Designing a minibinder for Geoalkalibacter CheW

The target is the purine-binding chemotaxis protein CheW from Geoalkalibacter, with the sequence: MGQILIFGLAGELYGLEIRCVQEVVVASRLHPVPRAPAALLGAINFHGSVVPVLDLGAWLGFPGSARDPRVIVLADAQARLALAVDHIRRIVSPAADEIFSCADAEAAEYCIQAVFHWDGAVVNLLDVARLTASLESLAVG

The starting binder is: PSNPKPLKLMARMVLPGDIEDVEAYFELFEDFLEEFFDDDTEEAKEIIKEYKENFEEVLEELQ

Backbone model:
């Protein structure tokens, strides 16, 4: 498990593997998408592509709080999607034996694949594949 | 260039809403694309065509 980008959602710490991150950019021109639900904040023009910006906290059911002016653009292999989060923190490198896989239903509901401790707190490692699958199944339900 | 995955995701997020007039909705989305591409109407026309296809595909999945 390489480097992890840590960010905040509703007072909790989350992490993303850096291999899943293409770029962190300031979302200065966020274009509202017509008739979109609140969790779809809009779209950005990322190097000529339309990239939707998801309010990750809203999608996971957290109450609103602060919003970092930057968004996390996911690597194309994951999805053409950007995540808006409360606070982008820093990159850390936990040892593999400090990371503990999660398989219970509650972890799956919040798109958590694993956890680790950092600086006295628990960091929830985001399951990007589960997140994108939940978005692709939305209209079916 | 084609953006099938992001456009399909957008359609999936919009369709649970109450869209009574699909033609009027597509006009709104085309206007959004024109603004998005700084009034490049040819680019917007290409993308709206793909979006309509993705939108109809998602709608069929609901049925």
């Amino acid at each position: 498990m390489g480097q992890i980008l840590i960010f905040g959602l509703a007072g909790e710490l989350y992490g993303l593997e850096i291999r899943c991150v293409q770029e962190v950019v300031v979302a200065s021109r966020l274009h509202p998408v017509p008739r979109a639900p609140a969790a779809l904040l809009g779209a950005i023009n990322f190097h000529g592509s339309v990239v939707p910006v998801l309010d990750l906290g809203a999608w996971l059911g957290f109450p609103g709080s602060a919003r970092d002016p930057r968004v996390i653009v996911l690597a194309d292999a994951q999805a053409r999607l950007a995540l808006a989060v409360d606070h982008i923190r820093r990159i850390v490198s936990p040892a593999a034996d400090e990371i503990f896989s999660c398989a219970d239903a509650e972890a799956a509901e919040y798109c958590i694949q694993a956890v680790f401790h950092w600086d006295g707190a628990v960091v929830n490692l985001l399951d990007v594949a589960r997140l994108t699958a939940s978005l692709e199944s939305l209209a079916v339900g | 260039p084609s953006n099938p995955k992001p456009l399909k995701l957008m359609a999936r997020m919009v369709l649970p809403g109450d869209i009574e007039d699909v033609e009027a909705y597509f006009e709104l989305f085309e206007d959004f694309l024109e603004e998005f591409f700084d009034d490049d109407t040819e680019e917007a026309k290409e993308i709206i065509k793909e979006y309509k296809e993705n939108f109809e595909e998602v709608l069929e999945e609901l049925q």

All structures and binding effects described here come from computation, not from measurement.

1. The baseline, meaning the best design so far, is at first the starting binder. In its second helix, F32 packs against target H31, P32, V33 and P34, and F37 against target V50. What does F32->M + F37->P do? Result: Predicted binding is greatly reduced, and the baseline stays. The variant has no reliable bound pose from which to read contacts. Proline is a plausible culprit, since it removes a large hydrophobic side chain and may distort the end of the helix, but the two mutations are not tested apart.

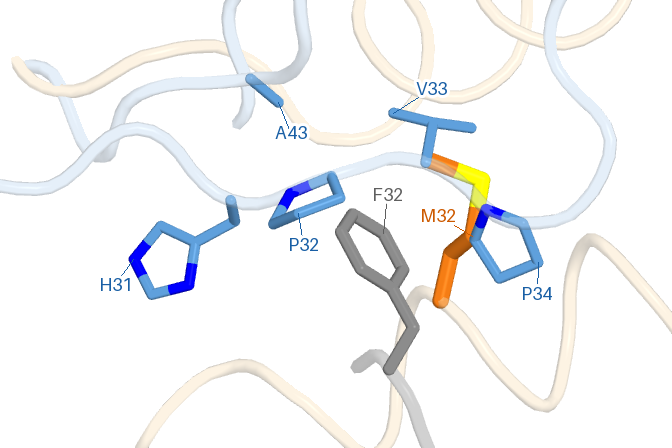
F32->M near target H31, P32, V33 and P34, overlaid on the baseline pose, with the old side chain gray, the new one orange and target residues blue. Throughout, dashed lines are the polar contacts of just the one model drawn; some don't hold up in repeat predictions, and the text doesn't count them.

2. Binder N3 is a loop residue with no steady target contact. M10, in the first helix, touches target V33 and P52, while F36, in the second, lies against target H31, A43, I44, N45 and V50. How does N3->D + M10->Q + F36->M fare? Result: The variant is far less likely to bind, by the model, and is dropped. It cannot be placed on the target with confidence. One possible cause is that Q10 brings a polar amide to a nonpolar patch, where it would give up water without finding good hydrogen-bond partners.

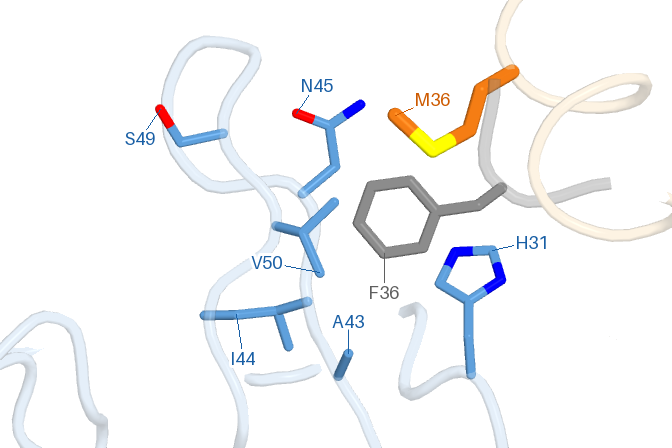
F36->M overlaid on the baseline pose, beside target H31, A43, I44, N45 and V50.

3. Binder M10 rests on target V33 and P52, and E35, in the second helix, only grazes target R29 and H31. What follows from M10->N + E35->A? Result: This is a large predicted loss, again without a trustworthy pose, so the baseline stands. Both variants with an amide at binder position 10 do badly, which suggests that the site needs a hydrophobic residue, although each carries other mutations too.

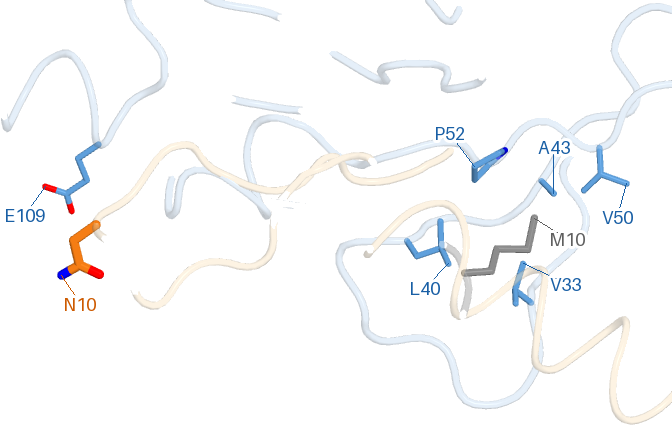
M10->N overlaid on the baseline pose, among target V33, L40, A43, V50 and P52.

4. In the binder's second helix, L28 touches target P34, and E35 sits at the edge of contact with target R29 and H31. What is the effect of L28->D + E35->D? Result: The modelled interaction gets stronger, and this variant becomes the baseline. D28 still meets target P34, D35 remains barely in reach of target R29 and H31, and binder V14 loses target A36. These contacts do not explain the gain, and neither mutation can be credited alone.

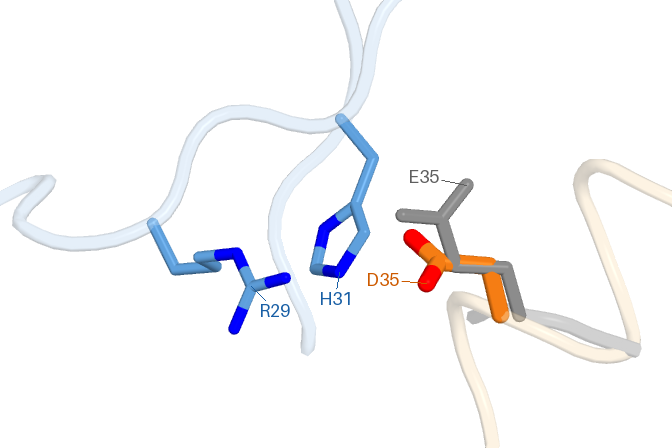
E35->D beside target R29 and H31.

5. Binder P6, near the start of the first helix, packs against target P52 and R80. What happens with P6->K alone? Result: The mutation is predicted to be very harmful and is not kept. No dependable pose emerges. Lysine is long and positively charged, so it may crowd the site and be repelled by target R80.

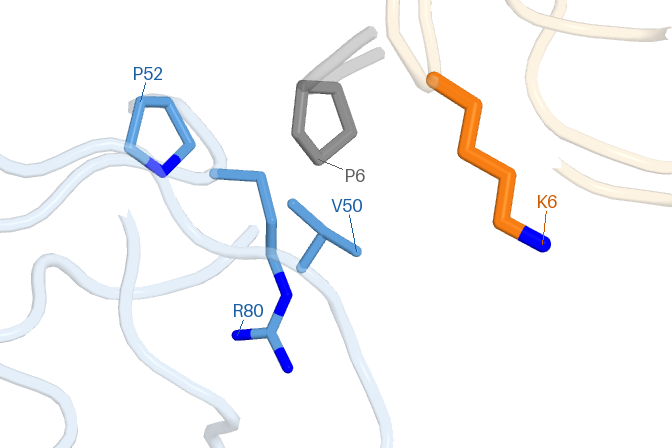
P6->K overlaid on the baseline pose, near target V50, P52 and R80.

6. Along the binder's second helix, A24 makes no steady target contact, F29 touches target P34, and F36 covers target H31, A43, I44, N45 and V50. How does A24->G + F29->V + F36->M compare with the baseline? Result: Predicted binding is improved, and all three mutations are carried forward. V29 and M36 keep their predecessors' partners, and G24 stays out of contact. Elsewhere, binder L7 gains target V50, binder L9 gains target L81, and binder F37 gains target N45. Replacing two rigid rings with slimmer side chains may let the helices settle more closely. F36->M is also present in variant 2, so that loss more likely comes from its companions.

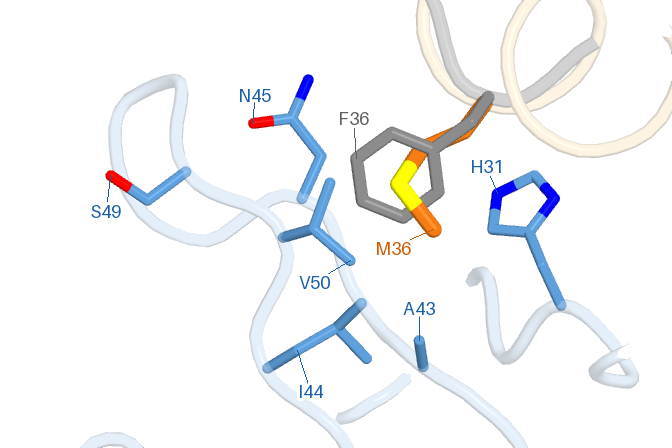
F36->M against target H31, A43, I44, N45 and V50.

7. Binder P6 touches target P52 and R80, and L9, a turn further along, touches target L81 and L135. The backbone of binder loop residue D18 hydrogen-bonds to target R35. What does P6->V + L9->A + D18->Q do? Result: The modelled interaction gets much weaker, and the baseline is unchanged. V6 keeps only target R80, A9 has no steady partner, and Q18 hardly reaches target R35. Binder L7 also loses target V50, and binder R12 loses its packing and hydrogen bond with target E136. The first helix appears to loosen, perhaps because alanine is too short to reach the target's leucines, though any of the mutations could contribute.

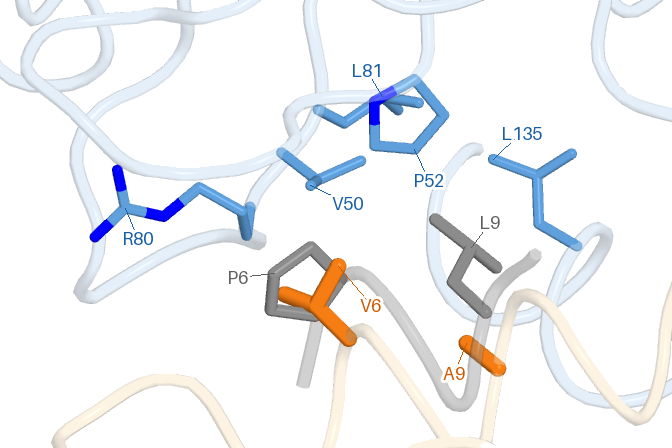
P6->V and L9->A near target P52, R80, L81 and L135.

8. In the current baseline, binder M10 touches target V33, and binder F32 spreads over target H31, P32, V33, P34 and A43. What comes of M10->I + F32->M? Result: The pair brings a predicted gain and joins the baseline. I10 lies against target P52, while M32 keeps just target H31 and V33. Binder M13 adds packing against target W59, and binder D35 against target H31. Both new side chains are hydrophobic, so the benefit may come from a better fit across neighbouring sites. Finding F32->M here also strengthens the suspicion against F37->P in variant 1.

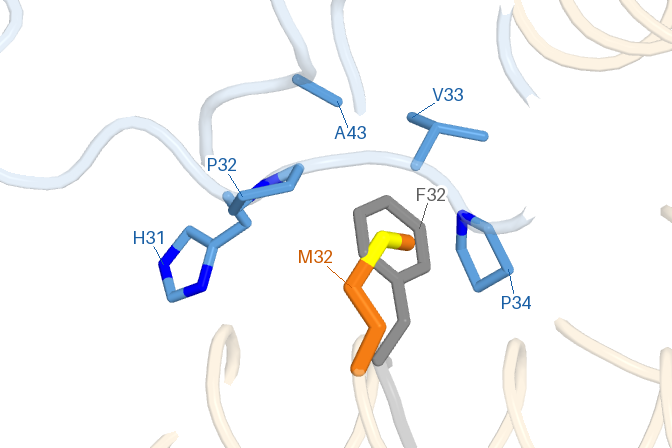
F32->M beside target H31, P32, V33, P34 and A43.

9. Binder P6 still sits against target P52 and R80. What is the effect of P6->G alone? Result: The mutation is predicted to be helpful, and it is carried forward. G6 only brushes target V50, P52 and R80, so added packing at this position does not account for the gain. Taken with the lysine and valine variants, this suggests that space is tight, and that removing the side chain may ease the helix's approach.

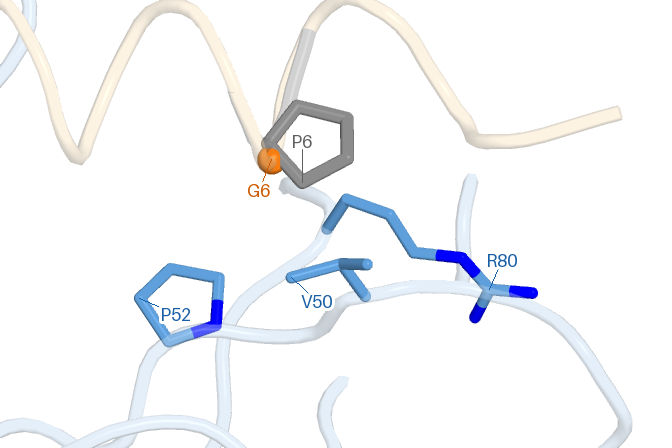
P6->G near target V50, P52 and R80.

10. Binder Y25, in the second helix, touches target P34 and R35, and M36 contacts target H31, A43, I44, N45 and V50. Binder L62, in the third helix, touches target A139. How does Y25->L + M36->F + L62->M fare? Result: Predicted binding is sharply reduced, so the baseline holds. L25 keeps target R35 but loses P34, while F36 and M62 retain the old partners. Binder M13 loses target A39 and L138, and binder V14 loses target R35. New contacts, including a hydrogen bond from binder R12 to the backbone of target L138, evidently do not compensate. Losing the ring at position 25 or restoring bulk at 36 may shift the binder.

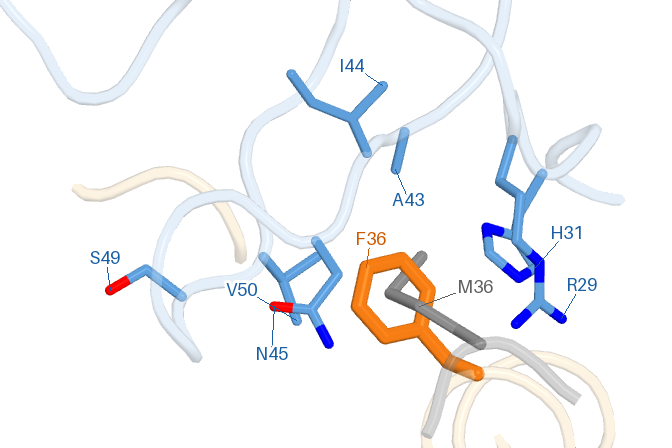
M36->F among target H31, A43, I44, N45 and V50.

11. Binder Y25 lies against target P34 and R35, and binder M32 against target H31 and V33. Binder D35 now packs against target H31 and hydrogen-bonds both to it and, through a backbone contact, to target R29. What does Y25->N + M32->Q + D35->V do? Result: By the model, this variant is much less likely to bind, and it is discarded. N25 hydrogen-bonds to target R35 but leaves P34, Q32 moves to target P32 and P34, and V35 loses the aspartate's hydrogen bonds. Binder D18 gains a salt bridge with target R35, yet binder M13 loses target A39, L54 and W59. The new polar contacts probably cannot repay the lost packing and the lost bonds at position 35.

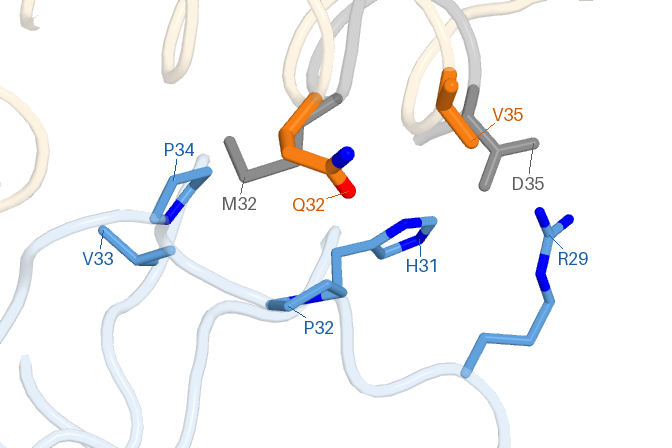
M32->Q and D35->V near target R29, H31, P32, V33 and P34.

12. Binder L9 now packs against target P52, L81 and L135. What happens with L9->G alone? Result: A large predicted loss follows, and leucine stays. G9 makes no steady contact, although binder R12 picks up target A139. Glycine probably leaves a hydrophobic hollow unfilled and may also destabilize the helix. This single mutation supports the idea that L9->A contributes to the loss in variant 7.

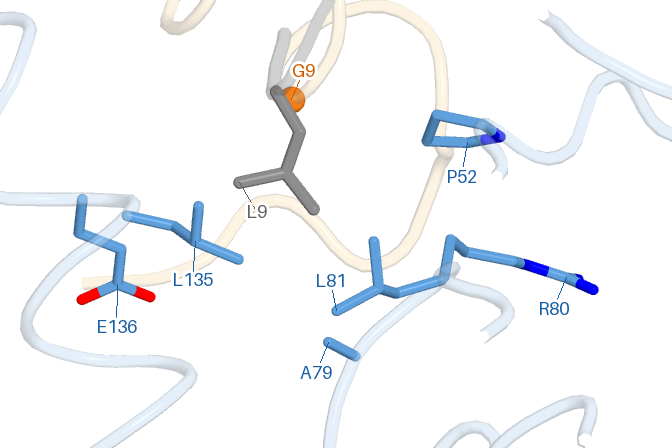
L9->G near target P52, L81 and L135.

13. Binder N54, in the third helix, has no steady contact with the target. What does N54->I change? Result: Predicted binding is essentially unchanged, and the baseline is retained. I54 is also out of contact, which likely explains the tolerance. Elsewhere, binder K5 gains a hydrogen bond to the backbone of target D76, and binder M13 loses target A39.

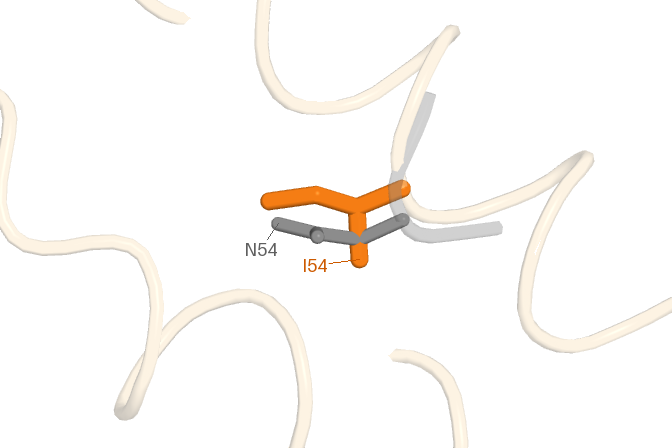
N54->I, with no target residue close enough to be drawn.

14. Binder L7, in the first helix, touches target V50, and binder L62 touches target A139. How does L7->F + L62->A compare? Result: The pair is predicted to be harmless but offers no clear gain, so it is not adopted. F7 keeps target V50, and A62 meets target V140 instead of A139. Both sites probably lie at the rim of the interface, where side-chain size matters less.

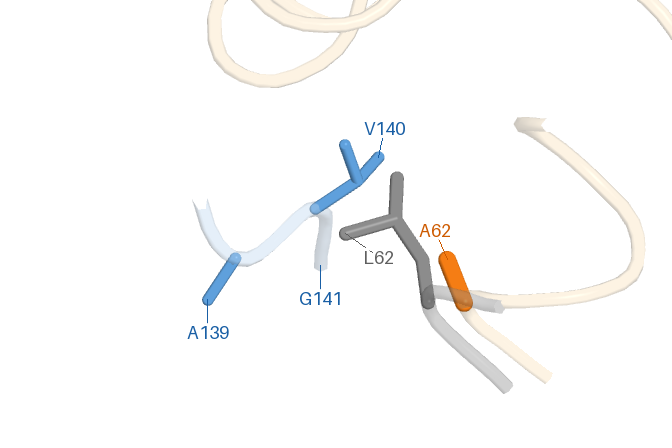
L62->A beside target A139, V140 and G141.

15. Binder loop residue E20 makes no steady target contact. In the third helix, I47 touches target V50 and L62 touches target A139. What is the effect of E20->K + I47->L + L62->A? Result: The modelled interaction stays about as strong, and the baseline remains. K20 is out of contact, L47 only skims target V50, and A62 keeps target A139. Binder V14 loses its packing with target R35, and binder D18 its hydrogen bond to that residue, which suggests that these contacts are dispensable here.

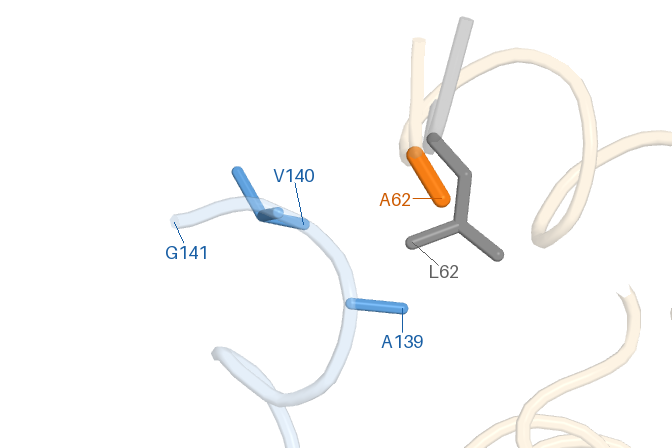
L62->A near target A139, V140 and G141.

16. Binder S2, in the opening loop, has no steady partner. Binder L7 touches target V50, and binder Y25 touches target P34 and R35. What does S2->P + L7->F + Y25->H do? Result: Predicted binding is about the same, and the mutations are not carried forward. P2 grazes target S49, F7 keeps target V50, and H25 keeps both target P34 and R35. Binder R12 gains target A139, while binder D18 loses its bond to target R35 and binder I47 loses target V50. Histidine's flat ring may stand in for tyrosine's in a way that leucine and asparagine do not.

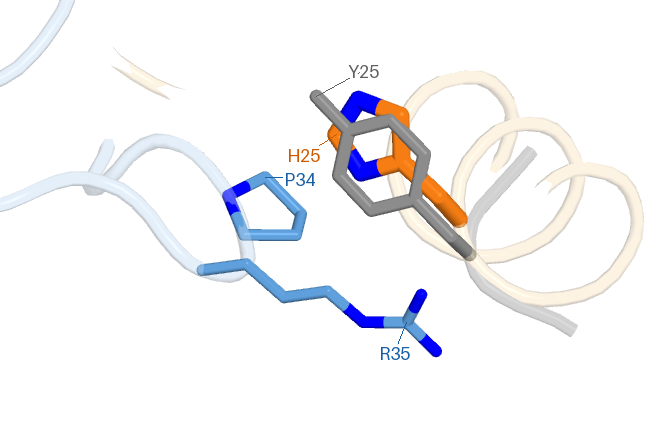
Y25->H against target P34 and R35.

The best design overall is variant 9, which carries P6->G + M10->I + A24->G + L28->D + F29->V + F32->M + E35->D + F36->M. Its predicted binding is greatly improved over the start, and its interface is modelled with confidence. Its sequence is: PSNPKGLKLIARMVLPGDIEDVEGYFEDVEDMLEDMFDDDTEEAKEIIKEYKENFEEVLEELQ

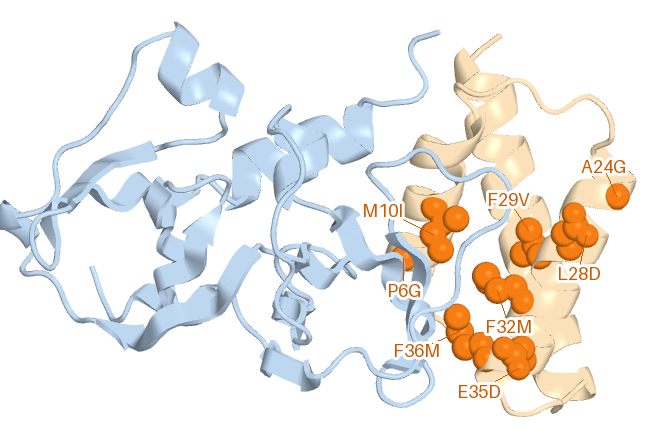
The final complex, with the target pale blue, the binder pale orange and side chains that differ from the start shown as orange spheres.

Against CheW, the predictions favor a largely hydrophobic face built from the binder's first two helices. In the first, binder L9 fills the site formed by target P52, L81 and L135, and I10 adds nonpolar contact with target P52. Binder M13, never mutated here, reaches target P37, A39, L40, L54, W59 and L138, and it loses some of that packing in two strongly disfavored variants. Binder position 6, near target R80, does best as glycine.

In the second helix, the favored design has a ring at binder position 25 against target P34 and R35, and methionines at 32 and 36 over the surface running from target H31 and V33 to V50. Binder F37 packs against target N45, G48 and V50. At the edge, binder D35 hydrogen-bonds to target R29 and H31, and binder D38 forms a salt bridge with target R29. Most of these preferences are inferred from combined mutations.

The clearest predicted harms are lysine at binder position 6 and glycine at 9. With less certainty, the predictions also argue against amides at 10 and 32, losing the ring at 25, valine at 35 and proline at 37. Binder positions 2, 7, 20, 47, 54 and 62 tolerate the substitutions seen in the neutral variants, with no clear predicted gain.